Exploring a nanobody's hold on a helix-turn-helix regulator

The surface covered by this nanobody starts at the target's extended N-terminal segment, runs along the face of the helix that follows, and reaches across to another helix and its neighboring loop. The target is a helix-turn-helix transcriptional regulator from Actinotignum urinale, possibly just one domain of it, and the binder is a single antibody domain of 119 residues. All structures here are models, and all binding outcomes are predicted from them, not measured.

Target sequence: MTSPLTPEQHVAWALARTVRSRREDLHMSQDDLAFSAGINRSTIQCLENAVSDLKTRVPANPRLHTLFKLADALDLTIGELLKDVEEAYGGPHASIDIEIRRNK

Starting nanobody: EVQLLESGGGLVQPGGSLRLSCAASGRPISTLLVAWFRQAPGKERELVSEIFLDGLIYYADSVKGRFTISRDNSKNTLYLQMNSLKPEDTAVYYCNALDPGGPNPEYYWGQGTLVTVSS

This is the structural model for those sequences.
């Protein structure tokens, strides 16, 4: 038996996968990334588990400044960091879905 | 595809202990976020305990110090050791897993196992 993720959870997991995969490619521990980015270790743990808080499972929603710190530490542009996040979001540029859902 | 099968539920007196098991198949349990949830009659399902990808463990305040979550990767099994049981622990306990890999992760659920703490 399964249940789907919410759109917010999909976005949070897309970011989590990117951060974890890139950090591992660079042979960085979570402590290494936290130090390099100037971000608390606990924030890195939460991000890689796609939550803002471990107790509530609220999907991660990092501040813009946090995203730039991560990108810098991971040697990525912000666009590279968020590529899969944008795809998971599906926003206005997913025009086929938007047209299907248009109310009128 | 992940499949989850719980066992170990039953009737126990207050102050007693039970150990729940959740056998996973389809994926190594070490690659999953794994958790126990419970649902008491007439209440919403609530998170009891979780093991995150990095091994960090969460416990709900109501069970902290009494329950211990663990996993045995060689048996692909998640456990919940429940000690000092109280009537308010009576619920159906569900094993839960999330496979964070791939583009469309999903939550997987077991069928549940009933724990009754009779006062």
């Amino acid at each position: 038996m399964t249940s789907p993720l919410t759109p917010e959870q999909h976005v949070a997991w897309a970011l989590a996968r990117t951060v974890r995969s890139r950090r591992e490619d660079l042979h960085m521990s979570q402590d290494d990334l936290a130090f390099s980015a100037g971000i608390n270790r606990s924030t890195i743990q939460c991000l890689e588990n796609a939550v803002s808080d471990l107790k509530t499972r609220v999907p991660a929603n990092p501040r813009l400044h946090t995203l730039f710190k991560l990108a810098d530490a991971l040697d990525l542009t912000i666009g590279e960091l968020l590529k899969d996040v944008e795809e998971a979001y599906g926003g206005p540029h997913a025009s086929i879905d938007i047209e299907i859902r248009r109310n009128k | 595809e992940v499949q989850l099968l719980e066992s170990g539920g039953g009737l126990v007196q207050p102050g007693g202990s039970l150990r729940l098991s959740c056998a996973a198949s389809g994926r190594p349990i070490s690659t999953l976020l794994v958790a126990w949830f419970r649902q008491a009659p007439g209440k919403e399902r609530e998170l009891v305990s979780e093991i995150f990808l990095d091994g960090l463990i969460y416990y709900a305040d109501s069970v902290k110090g009494r329950f211990t979550i663990s996993r045995d990767n060689s048996k692909n099994t998640l456990y919940l050791q429940m000690n000092s049981l109280k009537p308010e622990d009576t619920a159906v306990y569900y094993c839960n897993a999330l496979d964070p890999g791939g583009p469309n992760p999903e939550y997987y659920w077991g069928q549940g196992t009933l724990v009754t703490v009779s006062s």

Residues are numbered sequentially along each chain, not by an antibody scheme. At the start, the binder's Tyr107 and Trp109 pair backbone to backbone with the target's Ser3 and Met1. Binder residues Leu33, Leu53, Leu98 and Pro100 gather around target Trp13, while binder Phe37, Glu50 and Asn96 meet target Arg57.

A script chooses the substitutions, all in the binder. Each mutant is built from and compared with the working design, the best one so far.

What happens with p.Pro103Tyr/p.Glu106Asn, both in CDR3? Result: the mutant is far less likely to bind, by the model. Pro103 only grazes the target's Arg17, whereas Glu106 rests against target Thr2 and hydrogen-bonds to it. The shorter, neutral asparagine may miss that bond, or losing proline may loosen the loop, but the mutant has no reliable modelled pose to check. The starting design stays.

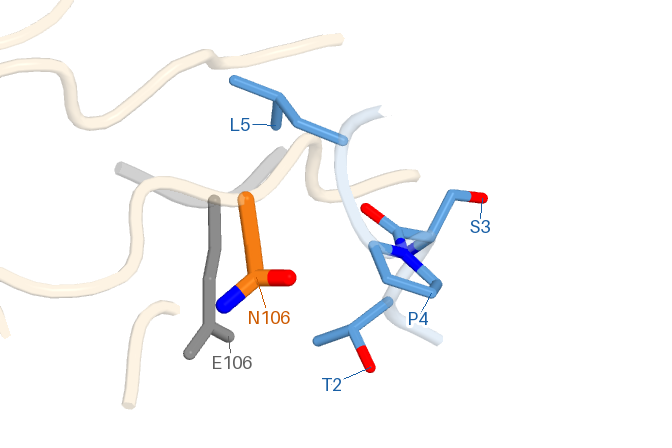
The p.Glu106Asn substitution beside target Thr2 and Ser3, with the old side chain gray, the new one orange and target residues blue. In every panel, a dashed line is a polar contact in that particular model; the text goes by what most predictions agree on, which may be fewer bonds.

How does p.Tyr58His/p.Tyr107Phe compare? Result: it ranks about the same and is not kept. In CDR2, histidine lies against the target's Lys55 as tyrosine does. In CDR3, Phe107 lacks the hydroxyl and loses the hydrogen bond to target Gln9, but still touches that residue and Leu5 and keeps the backbone pairing with Ser3. The hydroxyl therefore looks dispensable.

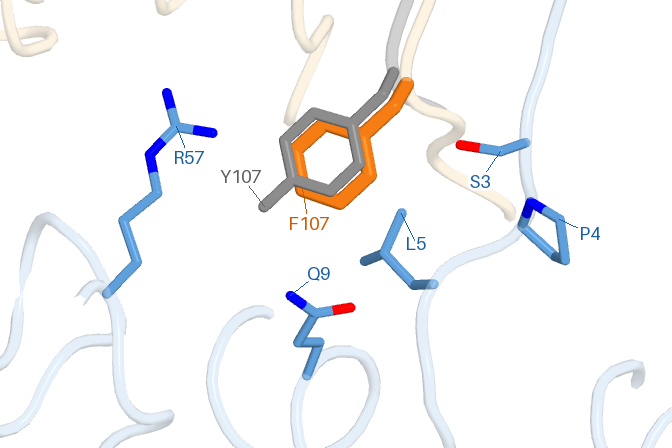
Position 107 with p.Tyr107Phe, near target Ser3, Leu5 and Gln9.

What about p.Asp54Glu/p.Gly102Glu? Result: predicted binding is much tighter, and this becomes the working design. In CDR2, Asp54 hydrogen-bonds to the target's Gln45, while Glu54 forms a salt bridge with target Arg20 instead. One extra methylene plausibly brings the negative charge within reach of the arginine. In CDR3, Glu102 keeps glycine's backbone hydrogen bond to target Arg17, and Pro103 adds another. Binder Leu53 also leaves Trp13 and settles against Asn49. The salt bridge is an appealing explanation, although the two substitutions are not tested apart.

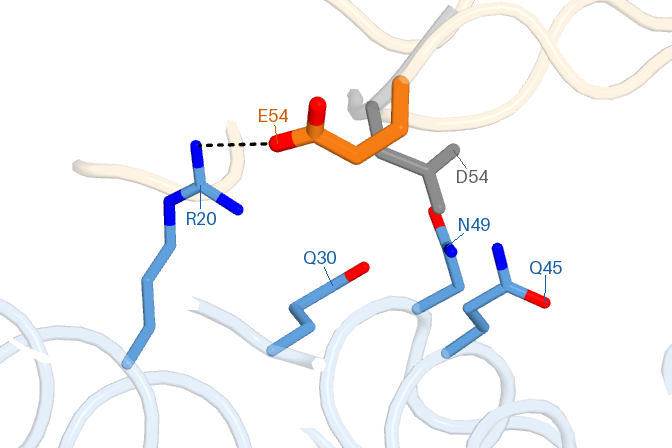
The p.Asp54Glu substitution among target Arg20, Gln30, Gln45 and Asn49.

Where does p.Leu33Asn/p.Glu54Asn lead? Result: to an expected binder far weaker than the working design, so it is dropped. In CDR1, Leu33 sits against the target's Trp13, but Asn33 only brushes Trp13 and Asn49. Neutral Asn54 trades the Arg20 salt bridge for a hydrogen bond to Asn49, and binder Leu53 loses its hold on Asn49. Giving up a charge pair and a hydrophobic contact together probably outweighs the new bond.

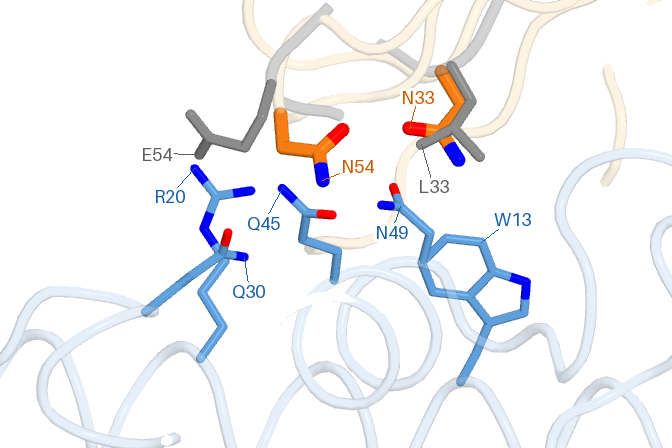
The p.Leu33Asn/p.Glu54Asn pair with target Trp13, Arg20 and Asn49.

How does p.Phe52Leu/p.Leu98Arg fare? Result: it ranks far worse and is set aside. In the working design, Phe52 of CDR2 covers the target's Asn49 and Leu54, and Leu98 of CDR3 touches target Leu5 and Trp13. The mutant removes a broad ring from one spot and puts a charge in a greasy patch at the other. Either could hurt, and the model cannot place the mutant with confidence.

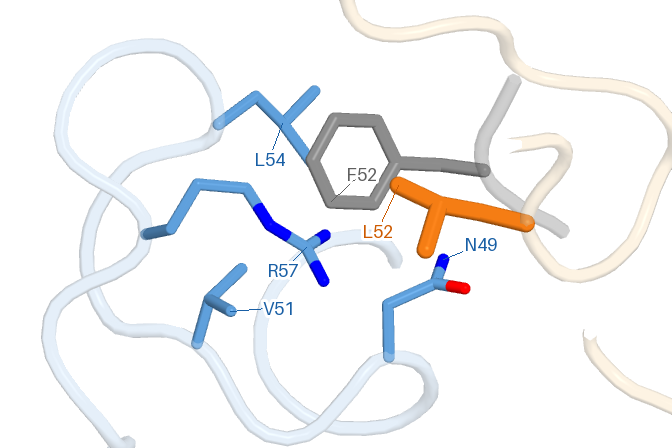
Position 52 with p.Phe52Leu, beside target Asn49 and Leu54.

What does p.Leu33Asn/p.Gly101Arg do? Result: the model makes it far more likely to bind, and it takes over as the working design. Gly101 in CDR3 hardly reaches the target's Arg17, whereas Arg101 lies along target Arg20 and forms a salt bridge with Glu24. Asn33 gives up Trp13 for a hydrogen bond to target Asn49. Binder Glu54 gains a salt bridge to Arg23 and contact with Gln30, though it also nears the like-charged Glu48. Binder Leu53 and Leu56 lose their contacts with Asn49 and Leu54, respectively.

The added charge pairs probably drive the gain. Since Asn33 appears in both a losing and a winning mutant, the earlier loss may owe more to removing Glu54.

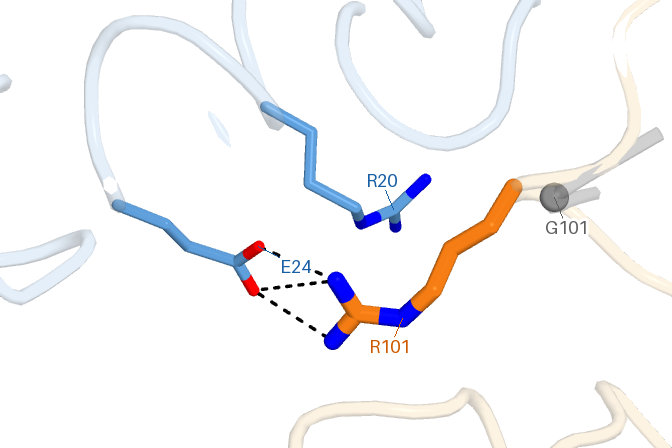
The p.Gly101Arg substitution alongside target Arg20 and Glu24.

What comes of p.Ala35Thr/p.Arg101Phe/p.Pro105Met? Result: much weaker predicted binding, and the working design stands. Phe101 leans on the target's Arg17 but cannot replace the Glu24 salt bridge. In CDR1, Thr35 loses alanine's faint touch on target Arg57, while in CDR3, Met105 adds target His10 to proline's contacts with Leu5 and Trp13. The Asn33 bond to Asn49 and the Glu54 bridge to Arg23 also vanish. Extra nonpolar contact seems a poor exchange for these polar links.

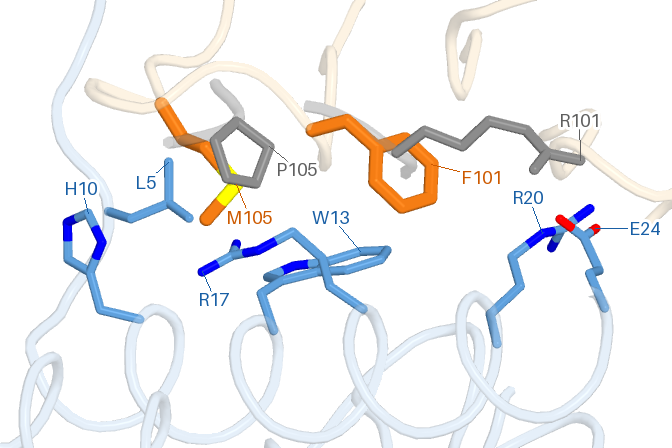
The p.Arg101Phe/p.Pro105Met substitutions near target Leu5, His10, Trp13, Arg17 and Glu24.

And p.Tyr58Lys/p.Pro105Ala? Result: this mutant ranks far below the working design and is discarded. Tyr58 rests on the target's Leu54 and Lys55, and Pro105 on target Leu5 and Trp13. No trustworthy pose emerges for the mutant. A lysine at 58 might be repelled by Lys55, and alanine offers less surface and rigidity than proline.

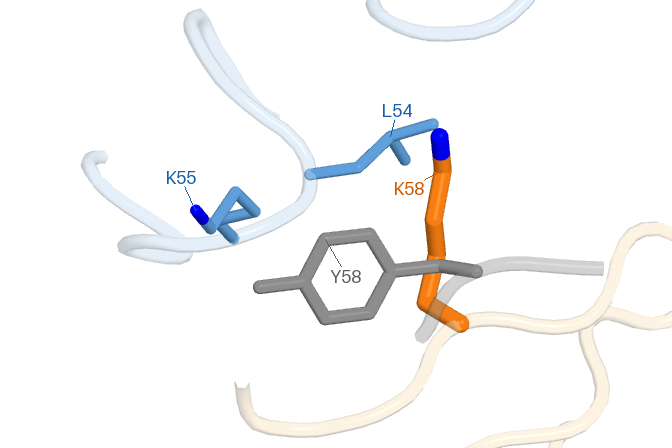
Position 58 with p.Tyr58Lys, next to target Leu54 and Lys55.

What is the effect of p.Phe52Tyr/p.Tyr58Asp/p.Tyr107Leu? Result: the mutant is expected to be a much weaker binder and is not adopted. Tyr52 keeps phenylalanine's contacts and adds a hydrogen bond to the backbone of target Leu54. Asp58 forms a salt bridge with Lys55 but loses contact with Leu54, and binder Lys64 now sits near the like-charged Lys55. Leu107 retains the Ser3 pairing and Leu5 contact but no longer reaches target Arg57. The new polar bonds may not make up for two lost aromatic rings.

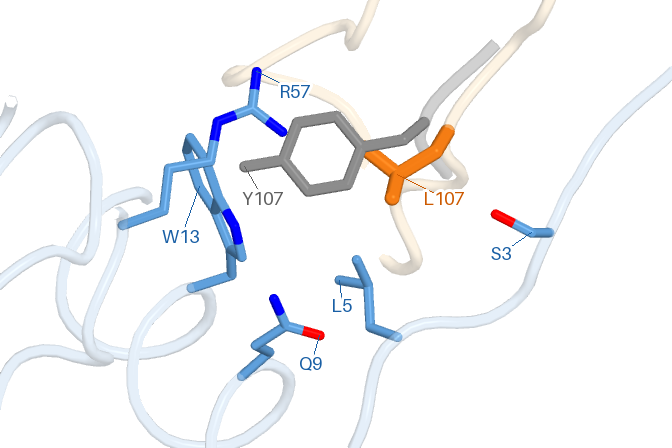
The p.Tyr107Leu substitution amid target Ser3, Leu5 and Arg57.

How does the model treat p.Pro28Thr/p.Leu98Ile/p.Asn104Tyr? Result: predicted binding is essentially unchanged, so the working design stays. Position 28 in CDR1 has no lasting target contact with either side chain. Ile98 lies against the target's Trp13 just as leucine does. In CDR3, Asn104 makes no stable contact and Tyr104 merely skims target Glu87, consistent with an interface that changes little.

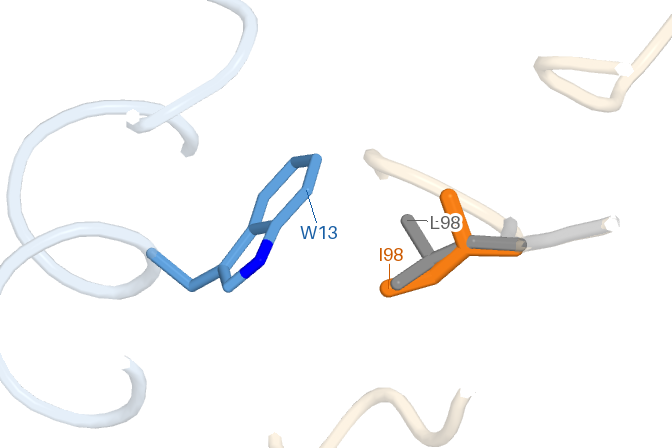
Position 98 with p.Leu98Ile, beside target Trp13.

What about p.Pro28Thr/p.Gly55Asp/p.Leu98Ile? Result: it is predicted to bind more tightly and becomes the working design. Thr28 again stays clear, and Ile98 again meets the target's Trp13. Position 55 in CDR2 has no consistent contact as glycine or aspartate, but its neighbors shift: binder Glu54 hydrogen-bonds to target Gln30, and binder Leu56 regains target Leu54. Binder Pro100 loses a contact with Arg20. Comparison with the previous mutant points to Asp55, perhaps through loop shape or attraction to nearby arginines, though the absence of Tyr104 could also matter.

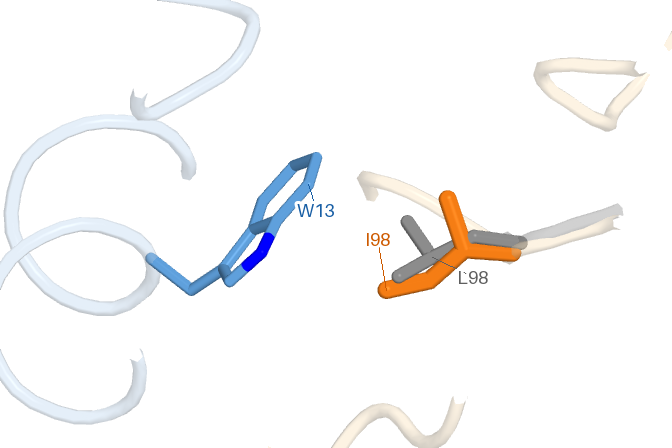
The p.Leu98Ile substitution in this mutant, with target Trp13.

How does p.Phe52Tyr/p.Tyr108Ile turn out? Result: it is less likely to bind, by the model, and is left behind. Tyr52 touches the target's Asn49 and Leu54 as phenylalanine does, this time with no added hydrogen bond. In CDR3, Tyr108 lies against target Thr2, while the smaller Ile108 only grazes Met1 and Thr2. Binder Glu54 also loses its bond to Gln30. Thinner contact with the N-terminal strand may contribute, but Tyr52 cannot be cleared.

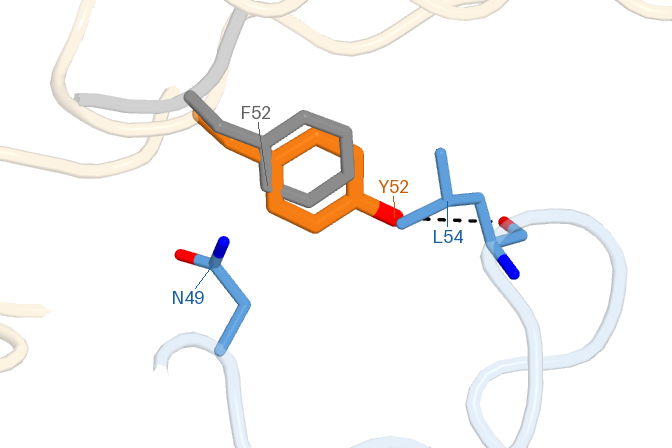
Position 52 with p.Phe52Tyr, near target Asn49 and Leu54.

What follows from p.Leu53Tyr/p.Tyr58Asp/p.Pro105Tyr? Result: a far worse ranking, with no change of working design. Before substitution, Leu53 in CDR2 touches the target's Arg20, Tyr58 covers Leu54 and Lys55, and Pro105 fits against Leu5 and Trp13. The mutant's placement is too uncertain to read contacts from. Two bulky tyrosines could crowd the helix, while Asp58 again removes a ring from the target's loop.

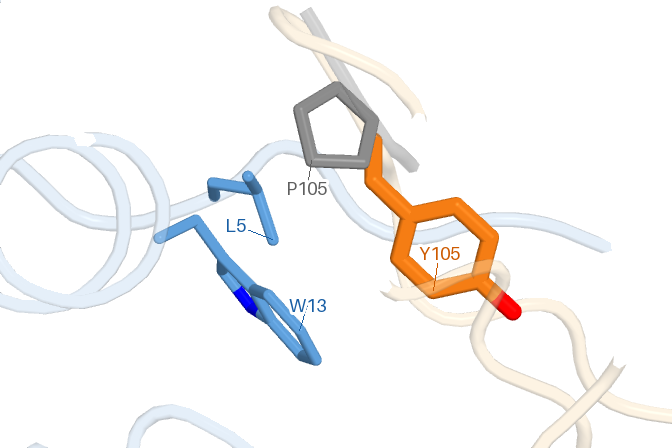
The p.Pro105Tyr substitution by target Leu5 and Trp13.

What happens under p.Asn33Lys/p.Glu50Arg/p.Leu56Lys? Result: the mutant is predicted to bind far more weakly and is rejected. Asn33 normally bonds to the target's Asn49, and in CDR2, Glu50 forms a salt bridge with Arg57 while Leu56 touches Gln45 and Leu54. All three become positive, and the model finds no dependable arrangement. Repulsion is a reasonable suspect, especially with Arg50 facing an arginine.

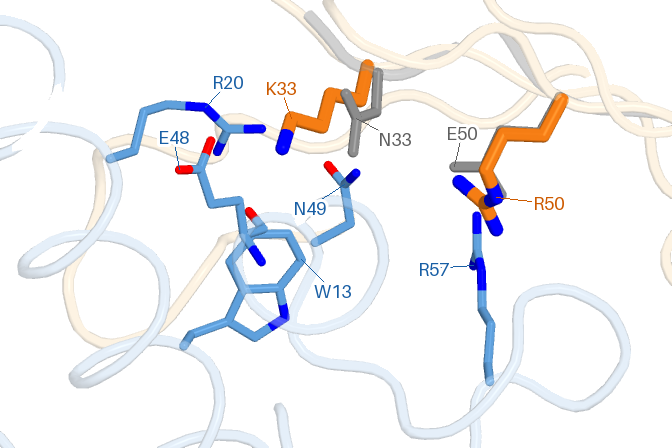
The p.Asn33Lys/p.Glu50Arg substitutions laid onto the earlier design's pose, with target Trp13, Asn49 and Arg57.

How does p.Tyr58Phe/p.Pro100Leu/p.Tyr108Lys perform? Result: it ranks much worse and is not carried forward. Phe58 preserves contact with the target's Leu54 and Lys55, and Lys108 still touches Thr2. In CDR3, Leu100 keeps proline's contact with Trp13, adds a backbone hydrogen bond to it and reaches Asn49. Yet binder Glu54 loses its links to Arg20 and Gln30, and binder Arg101 loses its bridge to Glu24. Replacing the rigid proline may shift the loops enough to break these pairs.

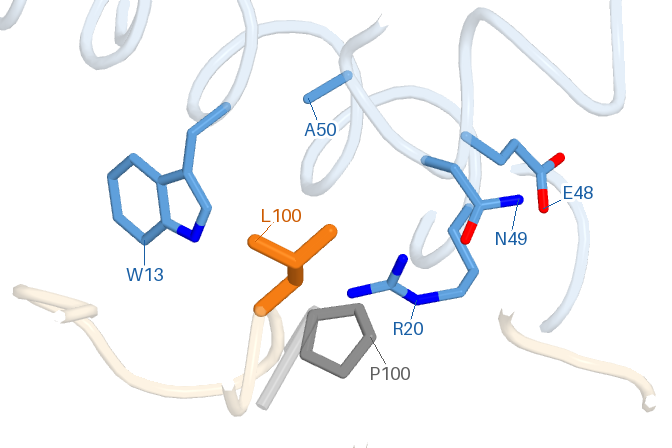
Position 100 with p.Pro100Leu, among target Trp13, Arg20 and Asn49.

What does p.Pro100Arg/p.Tyr108Arg bring? Result: a much weaker binder is expected, and the working design holds. Arg108 maintains contact with the target's Thr2. Arg100 still touches Trp13 but brings a positive charge close to target Arg20, and binder Glu54 again loses Arg20 and Gln30. Repulsion may add to the cost of losing proline. However, both mutants at position 100 also put a positive residue at 108, so the effects cannot be separated.

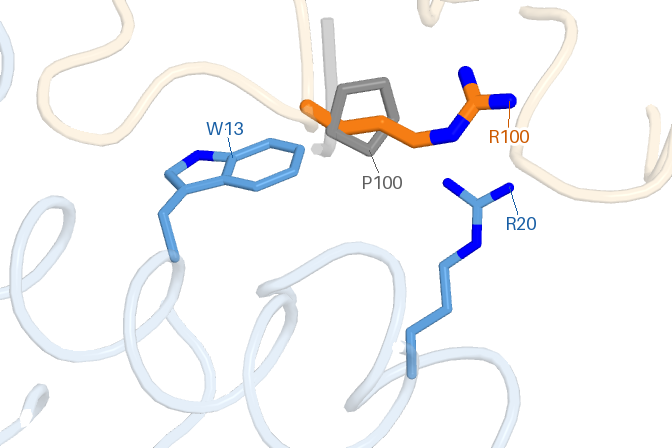
The p.Pro100Arg substitution next to target Trp13 and Arg20.

The best design overall carries p.Pro28Thr/p.Leu33Asn/p.Asp54Glu/p.Gly55Asp/p.Leu98Ile/p.Gly101Arg/p.Gly102Glu. It ranks far better than the start, and its interface is modelled with confidence.

Final nanobody: EVQLLESGGGLVQPGGSLRLSCAASGRTISTLNVAWFRQAPGKERELVSEIFLEDLIYYADSVKGRFTISRDNSKNTLYLQMNSLKPEDTAVYYCNAIDPREPNPEYYWGQGTLVTVSS

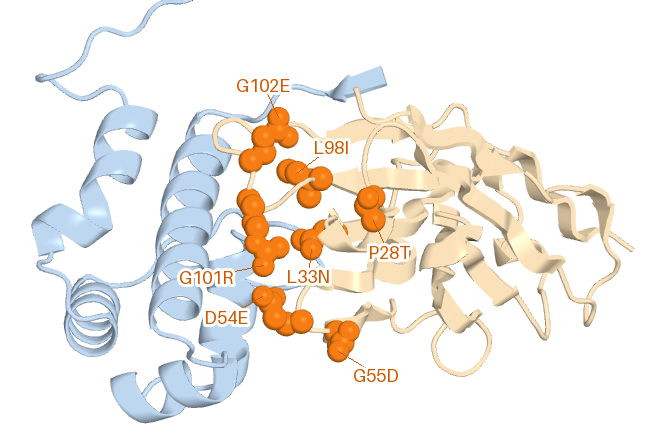
The whole final complex, with the target pale blue, the binder pale orange and side chains that differ from the start as orange spheres.

For this target, the predictions favor well-placed charge pairs. Binder position 54 suits a glutamate that reaches the target's Arg20, Arg23 and Gln30, even with Glu24 and Glu48 nearby. Position 101 suits an arginine for target Glu24, and position 50 a glutamate for target Arg57, supported by binder Phe37 and Asn96. At 33, asparagine can bond to target Asn49.

They also favor compact nonpolar side chains around the target's Trp13 and Leu5: leucine or isoleucine at 98, and proline at 100 and 105. Phenylalanine at 52, leucine at 56 and a ring at 58 cover the region around target Leu54 and Lys55. Binder residues 106 to 109 hold the N-terminal strand, with backbone pairing at 107 and 109 and aromatics preferred at 107 and 108.

The predictions argue against adding positive charge at 50, 58, 98 or 100, replacing the prolines at 100 and 105, or gaining local contacts at the expense of the salt bridges. Every mutant combines substitutions, so these preferences are inferences from the pattern as a whole.